Side-chain changes in a minibinder against a Vibrionaceae anti-sigma factor antagonist

The starting design is a 94-residue minibinder that lays two helices across a mostly helical face of its target, an anti-sigma factor antagonist from Vibrionaceae.

Target sequence: MSVTAEIDNNQRRVVISVEGAFGFNLVHEFRQSYCEQKGYRFVVDFRKVDYIDSAGLGMLLNMHKYLNQKDGEIVITNSMPQVKKILLISRFDKKFSIE

Starting design: SNMTLAEQKAELRRDVRTLLNAFKRDIRAQAFQFVREGAKGAALRYLESALGNLMAVFSHVFGPVPEELQPIADAGKEEFRRFYRKLRAEVAGQ

Computed backbone of the complex, before any changes:
């Protein structure tokens, strides 16, 4: 289980791929995937995420605050239905683009 | 959406209940996993972190709500604080 970041410096774009349960066990790995790339465009790919908990939601809020980008600029993509439901009832579509 | 106030209240109550039920279940399960591993200190630290995370999530969920919806937000936060205090005491007594 891991977090990986594909960084394209020419396009100033980062695609963060996450696998497994998105929660407290991934706090450090997730922070490392974005903390040095302020000003980049971020896509968080949730296709392999089967579960999200309150720590996971907090991790996304921390990312949004840290990057200080416009609401909707960070994209969360490929969420499974059960994860997307949690994101939407938590109103995360107000701060992120959920695709 | 084009919802009436009554519909907005009902939706928010339902969403808060869904989040609280899921988070309480997950937090309890993880805290007692630490206890089973003999790691009571880790369980207590985890609970403190979980409280902070949930309060942040609720502040986000409720931050831009109309005043008429604020009592629902306050009740949800208070319900979780009661759960946290009870669970923390239970873990500490292990």
């Amino acid at each position: 289980m891991s977090v990986t970041a594909e960084i394209d410096n020419n396009q100033r774009r980062v695609v963060i791929s996450v696998e497994g349960a998105f929660g407290f066990n991934l706090v450090h790995e997730f922070r490392q995937s974005y903390c040095e790339q302020k000003g980049y465009r971020f896509v968080v790919d949730f296709r392999k995420v089967d579960y999200i908990d309150s720590a996971g939601l907090g991790m996304l809020l921390n990312m949004h605050k840290y990057l200080n980008q416009k609401d909707g600029e960070i994209v969360i993509t490929n969420s499974m239905p059960q994860v997307k439901k949690i994101l939407l009832i938590s109103r995360f579509d107000k701060k992120f683009s959920i695709e | 959406s084009n919802m009436t106030l009554a519909e907005q209240k009902a939706e928010l109550r339902r969403d808060v209940r869904t989040l609280l039920n899921a988070f309480k279940r997950d937090i309890r399960a993880q805290a007692f996993q630490f206890v089973r591993e003999g790691a009571k200190g880790a369980a207590l630290r985890y609970l403190e972190s979980a409280l902070g995370n949930l309060m942040a999530v609720f502040s986000h969920v409720f931050g831009p709500v109309p005043e008429e919806l604020q009592p629902i937000a306050d009740a949800g936060k208070e319900e979780f604080r009661r759960f946290y205090r009870k669970l923390r005491a239970e873990v500490a007594g292990q």

On binder helix 1, Asp15, Thr18 and Leu19 gather around target Ile89, with Asp15 also forming a salt bridge to target Arg91. Further along, Phe23 lies against target Asp53, Ser54 and Leu57, Asp26 hydrogen bonds to target Tyr51, and Gln30 and Phe34 meet target Phe24. From helix 2, Tyr46, Asn53, Val57 and Val61 rest on target Phe24, Ala55, Leu57 and Ser90 respectively, while His60 hydrogen bonds to the target backbone at Ser90 and Arg91.

All structures and outcomes here are computed predictions, plausible but untested by experiment.

Trial 1. Phe23Ile ranks far lower than the starting design. The phenylalanine ring on helix 1 covers target Asp53, Ser54 and Leu57, whereas with isoleucine the binder cannot be placed reliably on the target. Isoleucine is also hydrophobic, so the likely trouble is shape: a shorter side chain that branches next to the backbone may not reach this surface.

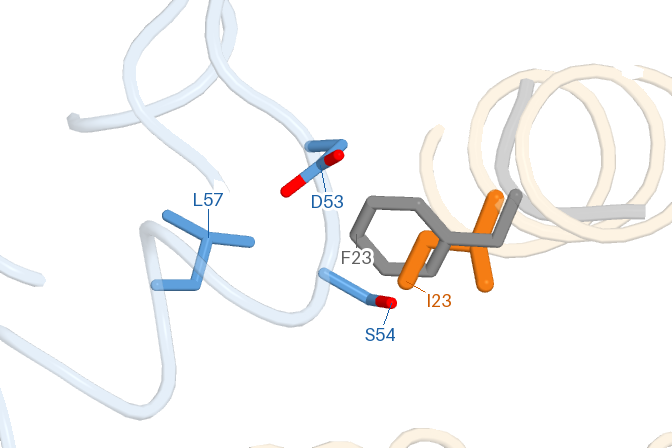
Phe23Ile beside target Asp53, Ser54 and Leu57, with the old side chain in gray, the new one in orange and target residues in blue. Only one of the repeated predictions is pictured each time, with dashes for its possible hydrogen bonds; the text follows the consensus of the predictions, so the two can differ.

Trial 2. Tyr46Gly is computed to be strongly unfavorable. Tyrosine reaches from helix 2 to target Phe24, and glycine keeps no lasting contact with the target. Losing the aromatic packing is one probable cost, and the flexibility of glycine may also weaken the helix.

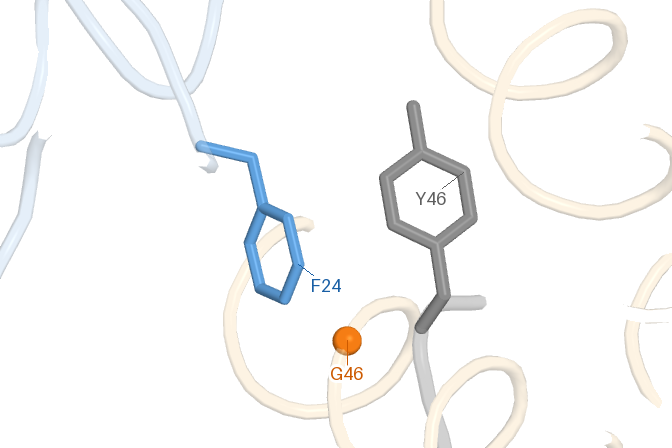
Tyr46Gly with target Phe24.

Trial 3. With Val61Ile, predicted affinity is higher. Valine on helix 2 touches only target Ser90, while isoleucine keeps that contact and extends to Arg91. One extra carbon seems to fill spare room where a target helix gives way to a loop. This variant becomes the current lead.

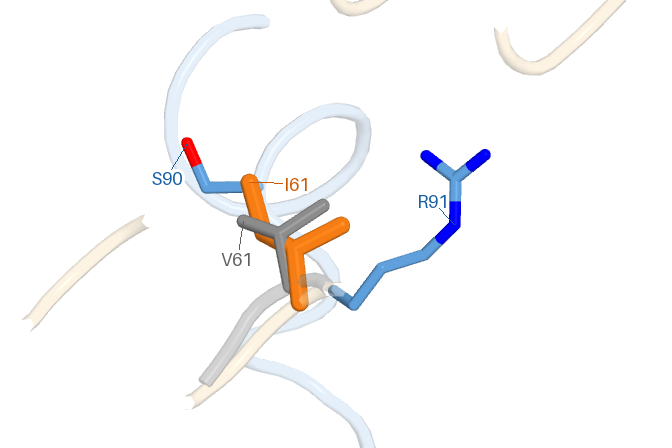
Val61Ile next to target Ser90 and Arg91.

Trial 4. His60Glu ranks lower than the current lead. Histidine nestles among target Leu61, Arg91, Phe92 and Lys95 and hydrogen bonds to the backbone of Ser90 and Arg91. Glutamate merely grazes target Lys65 and Lys95, and other contacts shift, with binder Asn53 leaving target Ala55 and binder Val57 gaining target Phe92. A negative charge near lysines is apparently a poor trade for the ring and its hydrogen bonds.

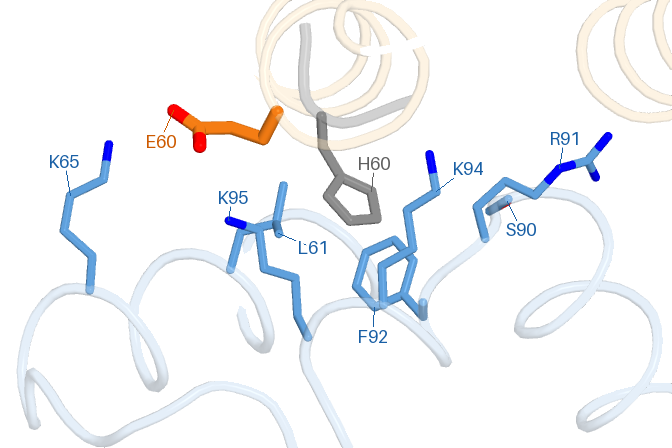
His60Glu among target Leu61, Lys65, Ser90, Arg91, Phe92 and Lys95.

Trial 5. Combining Phe23Asp with His60Asn gives much lower predicted affinity. No dependable bound arrangement emerges, so the new contacts are unknown. Aspartate would put a negative charge near target Asp53 and Leu57, and asparagine would remove the ring lying against target Leu61 and Phe92. Either could hurt, and their effects cannot be separated here.

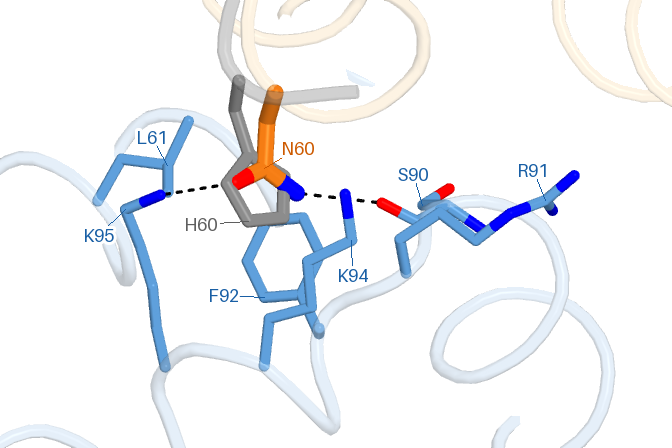
His60Asn, one of the paired changes, with target Leu61, Ser90, Arg91, Phe92 and Lys95.

Trial 6. Leu19Tyr is computed to be very unfavorable. In the current lead, this helix 1 leucine fits against target Ile86, Ile89 and Ser90, but the tyrosine variant has no well-defined position on the target. That largely nonpolar patch probably suits a compact aliphatic group better than a long ring tipped with a hydroxyl.

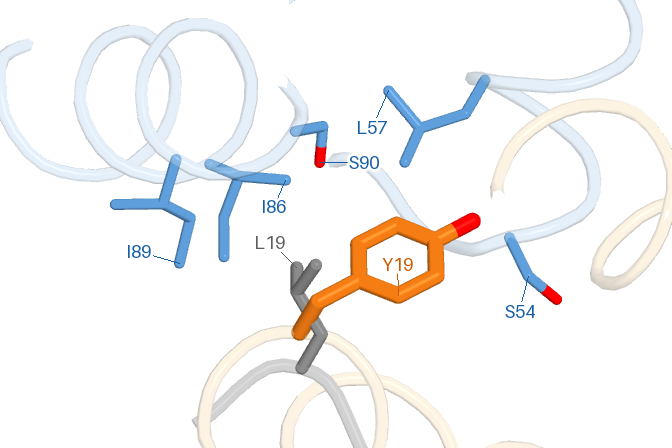
Leu19Tyr laid onto the earlier design's pose, near target Ser54, Leu57, Ile86, Ile89 and Ser90.

Trial 7. Gln30Ile and Val57Ala together rank far lower. Beforehand, binder Gln30 leans on target Phe24 and binder Val57 on target Leu57; afterwards, the placement of the binder is uncertain. Both replacements are shorter, which could loosen the packing of both helices, but this pair alone does not show which matters more.

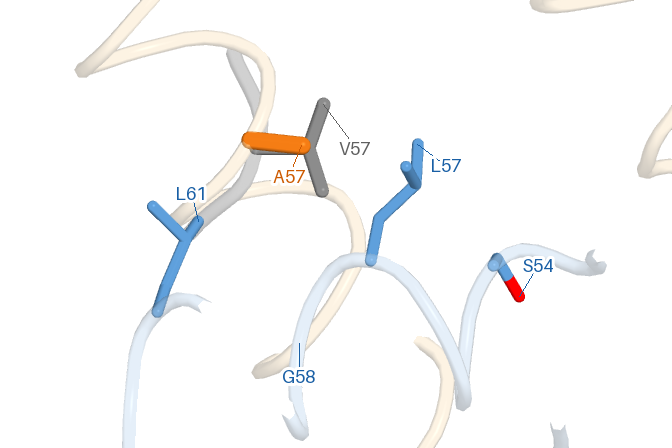
Val57Ala, one of the paired changes, with target Ser54, Leu57, Gly58 and Leu61.

Trial 8. For Asp15Tyr, predicted affinity is much lower. Aspartate on helix 1 rests against target Ile89 and pairs with the positive charge of Arg91, and the variant yields no trustworthy complex. Neutral tyrosine cannot make that salt bridge, which is a reasonable explanation, although its bulk may contribute too.

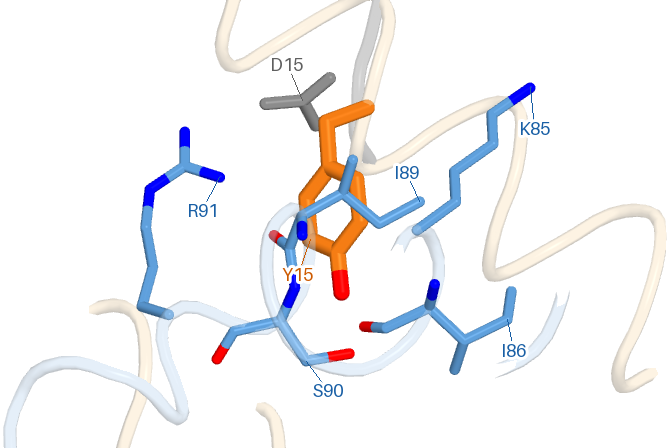
Asp15Tyr laid onto the earlier design's pose, near target Lys85, Ile86, Ile89, Ser90 and Arg91.

Trial 9. Val57Phe is computed to be unfavorable. The ring keeps valine's contact with target Leu57 and adds Ser90 and Phe92. On helix 1, however, binder Leu19, Phe23 and Asp26 lose their packing against target Ile86, Asp53 and Tyr51 respectively. A large group on helix 2 may gain its contacts by nudging the neighboring helix out of place.

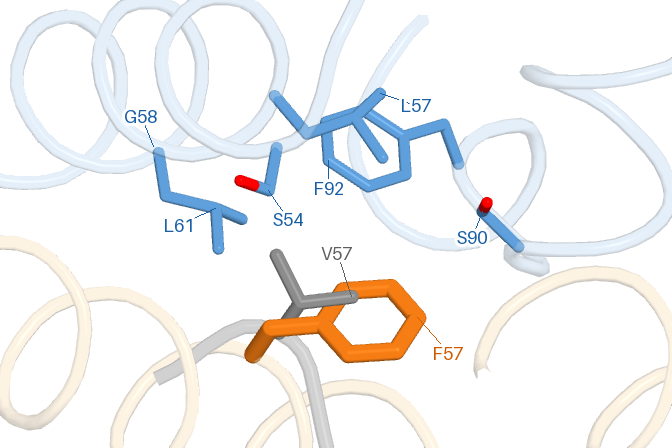
Val57Phe among target Ser54, Leu57, Gly58, Leu61, Ser90 and Phe92.

Trial 10. Leu19His ranks far lower than the current lead. Histidine stays against target Ile89 and hydrogen bonds to Ser90, but gives up leucine's contact with target Ile86. Binder Asp15 and Thr18 also come away from target Ile89. The new hydrogen bond does not appear to repay the lost hydrophobic packing, and as with tyrosine, a polar ring seems ill suited here.

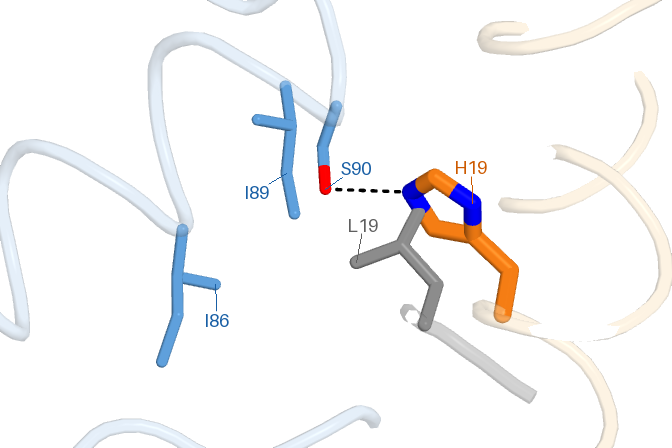
Leu19His facing target Ile86, Ile89 and Ser90.

Trial 11. Val57Ala, this time alone, is computed to be strongly unfavorable. Alanine still touches target Leu57, while binder Leu54 gains target Ser54 and binder Leu19 loses target Ser90. These modest shifts hardly explain so large a drop, though alanine may leave the site underfilled. This change could account for trial 7 by itself, leaving the effect of Gln30Ile unknown.

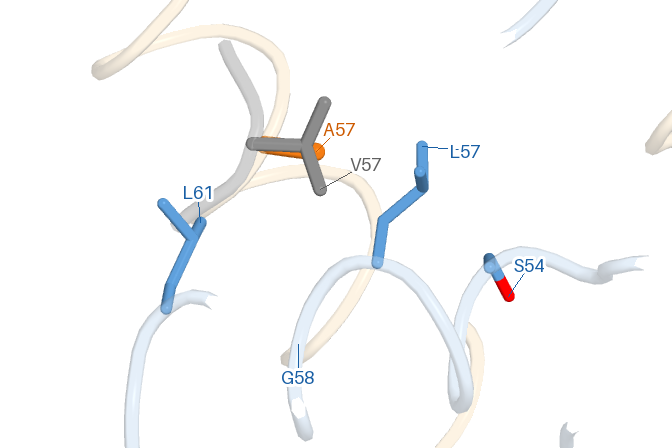
Val57Ala opposite target Ser54, Leu57, Gly58 and Leu61.

Trial 12. His60Trp lowers predicted affinity. Tryptophan retains target Leu61 and Lys95 and picks up Lys65, but loses histidine's packing with target Arg91 and Phe92 along with the backbone hydrogen bonds. Glutamate forfeits those bonds too, which suggests that this site rewards a well-placed hydrogen-bonding group more than charge or ring area.

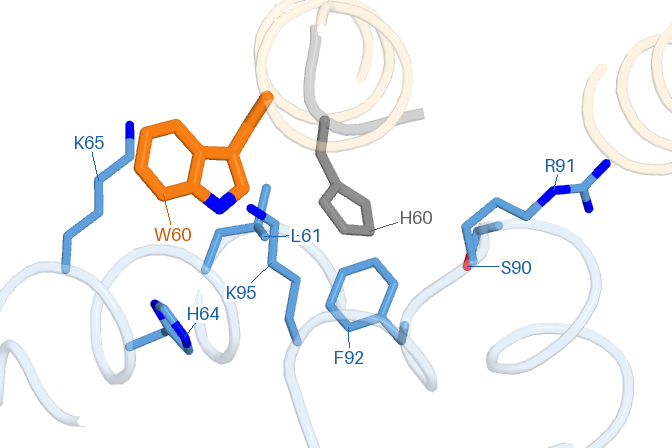
His60Trp with target Leu61, His64, Lys65, Ser90, Arg91, Phe92 and Lys95.

Trial 13. Phe23Met and Leu54Val together rank higher. Methionine packs against target Ser54 alone, without the ring's contacts to Asp53 and Leu57. On helix 2, Val54 just brushes target Ser54, where leucine has no consistent contact. The contacts do not explain the gain, although a long, flexible methionine and a smaller neighbor may settle together more comfortably. Neither can be credited alone, and both join Ile61 in the current lead.

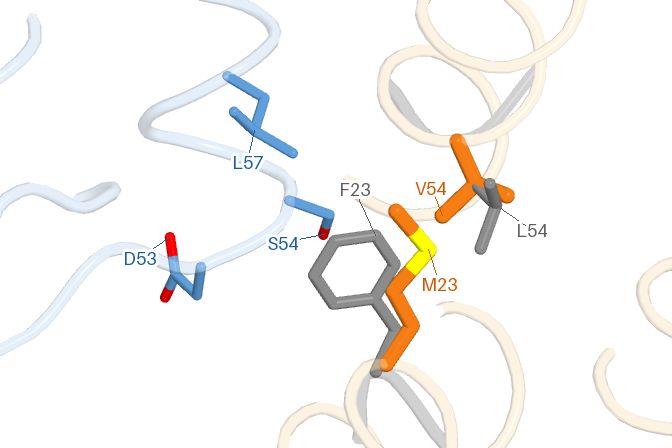
Phe23Met and Leu54Val around target Asp53, Ser54 and Leu57.

Trial 14. With Ile61Trp, predicted affinity is far lower. Tryptophan keeps isoleucine's contacts with target Ser90 and Arg91, adds Ile89, and hydrogen bonds to the target backbone at Ile89 and Ser90. Meanwhile, binder Leu19 loses its hold on those same two residues. The large ring probably displaces the leucine, so the room available at position 61 looks limited.

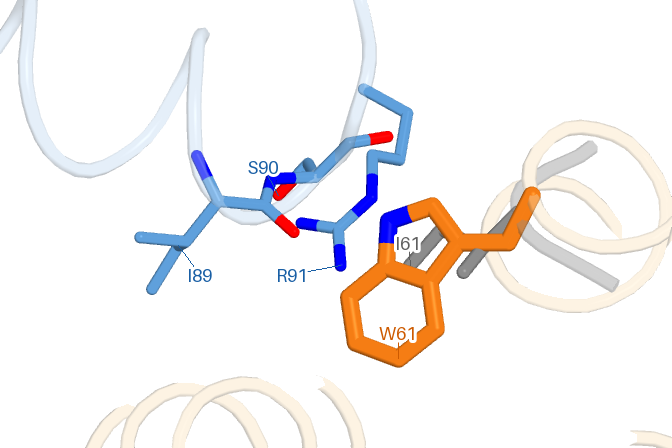
Ile61Trp against target Ile89, Ser90 and Arg91.

Trial 15. The pairing of Asp15Ala and Gln30Asn is computed to be highly unfavorable. Alanine loses the salt bridge to target Arg91 and only skims Ile89, while asparagine leaves target Phe24 for a faint contact with target Asp53. Binder His60 also stops packing against target Arg91. The missing salt bridge would fit with trial 8, but the shorter side chain at position 30 may share the blame.

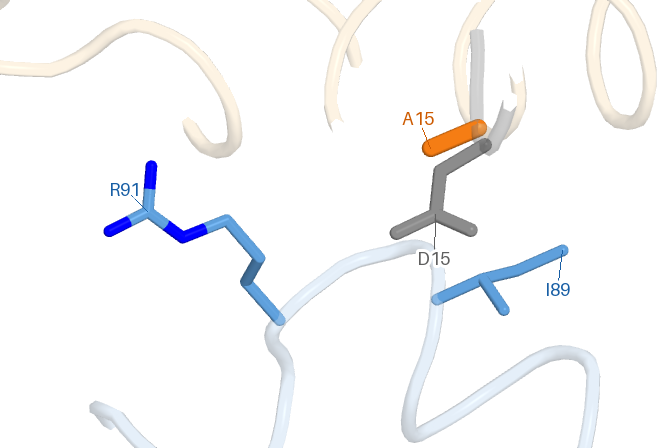
Asp15Ala, one of the paired changes, with target Ile89 and Arg91.

Trial 16. Lys9Arg with Arg45Ser leaves predicted affinity essentially unchanged. Neither position 9 on helix 1 nor position 45 on helix 2 engages the target consistently, before or after. That presumably explains why swapping one positive side chain and removing another matters so little. Neither change is kept.

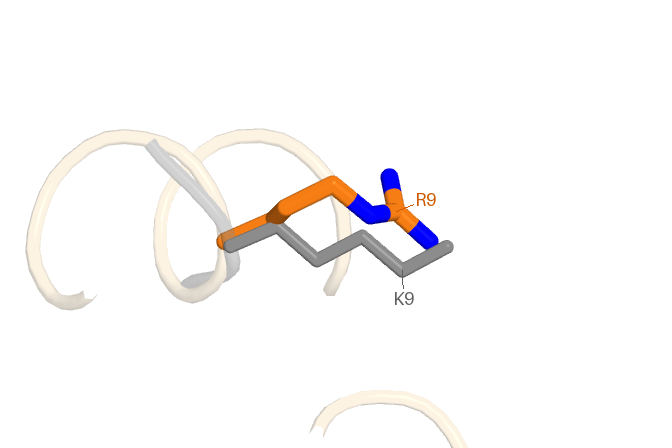
Lys9Arg, with no target residue close enough to be drawn.

Trial 17. Phe34Asp ranks lower than the current lead. The helix 1 phenylalanine meets the ring of target Phe24, whereas aspartate finds no stable partner on the target. Together with trial 2, this suggests that the target ring is best matched by large, aromatic neighbors.

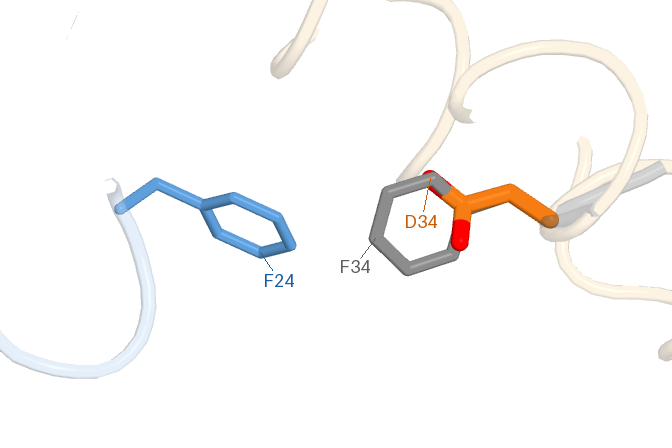
Phe34Asp beside target Phe24.

Trial 18. Glu11Leu ranks about level with the current lead. Glutamate and leucine alike make only glancing contact from helix 1 to target Arg91. The negative charge at this peripheral position seems dispensable, perhaps because binder Asp15 already pairs with the arginine. The change is not carried forward.

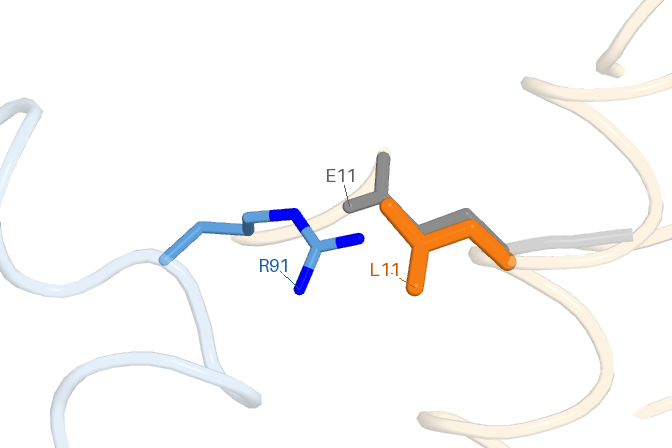
Glu11Leu near target Arg91.

Trial 19. Pro64Val is computed to be favorable. Proline at the end of helix 2 has no persistent contact with the target, while valine lies against target Arg91 and Lys94. It plausibly extends the interface by packing along the hydrocarbon stems of those side chains, though freeing the backbone from proline's ring may also help. The change is kept.

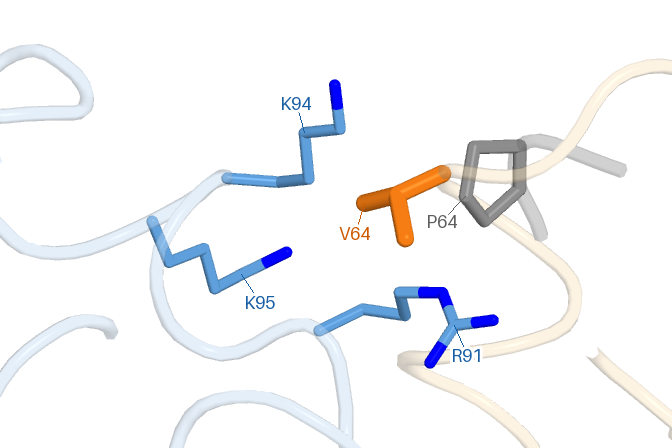
Pro64Val with target Arg91, Lys94 and Lys95.

The best design overall is the variant from trial 19, which carries Phe23Met, Leu54Val, Val61Ile and Pro64Val. It ranks far higher than the starting design, and its interface is predicted with confidence.

Final design: SNMTLAEQKAELRRDVRTLLNAMKRDIRAQAFQFVREGAKGAALRYLESALGNVMAVFSHIFGVVPEELQPIADAGKEEFRRFYRKLRAEVAGQ

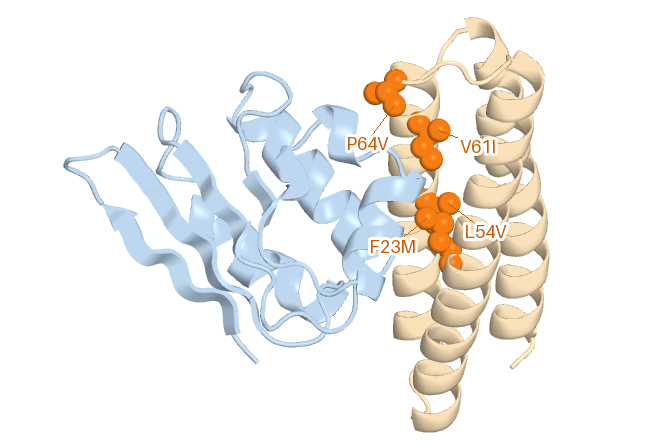
The whole final complex, with the target in pale blue, the binder in pale orange and the side chains that differ from the start as orange spheres.

The predictions favor a binder that fits closely around the target stretch from Ile86 to Lys95. On the binder, that means aspartate at 15 to pair with target Arg91, aliphatic leucine at 19 against target Ile89, and histidine at 60 to hydrogen bond with the target backbone. Moderately sized hydrophobic residues, isoleucine at 61 and valine at 64, complete this patch.

Across target Ser54 and Leu57, the preference is for valine at binder position 57, ahead of both alanine and phenylalanine, and for methionine at 23 in combination with valine at 54. Around target Phe24, the predictions favor keeping the binder's aromatic Phe34 and Tyr46. Binder positions 9, 11 and 45 appear indifferent to the changes tried.

For higher predicted affinity, avoid polar rings at binder position 19, isoleucine at 23, and the loss of either the charge at 15 or the backbone hydrogen bonds from 60. Avoid large aromatic side chains at 57 and 61 as well, since their added contacts come with lost packing on helix 1.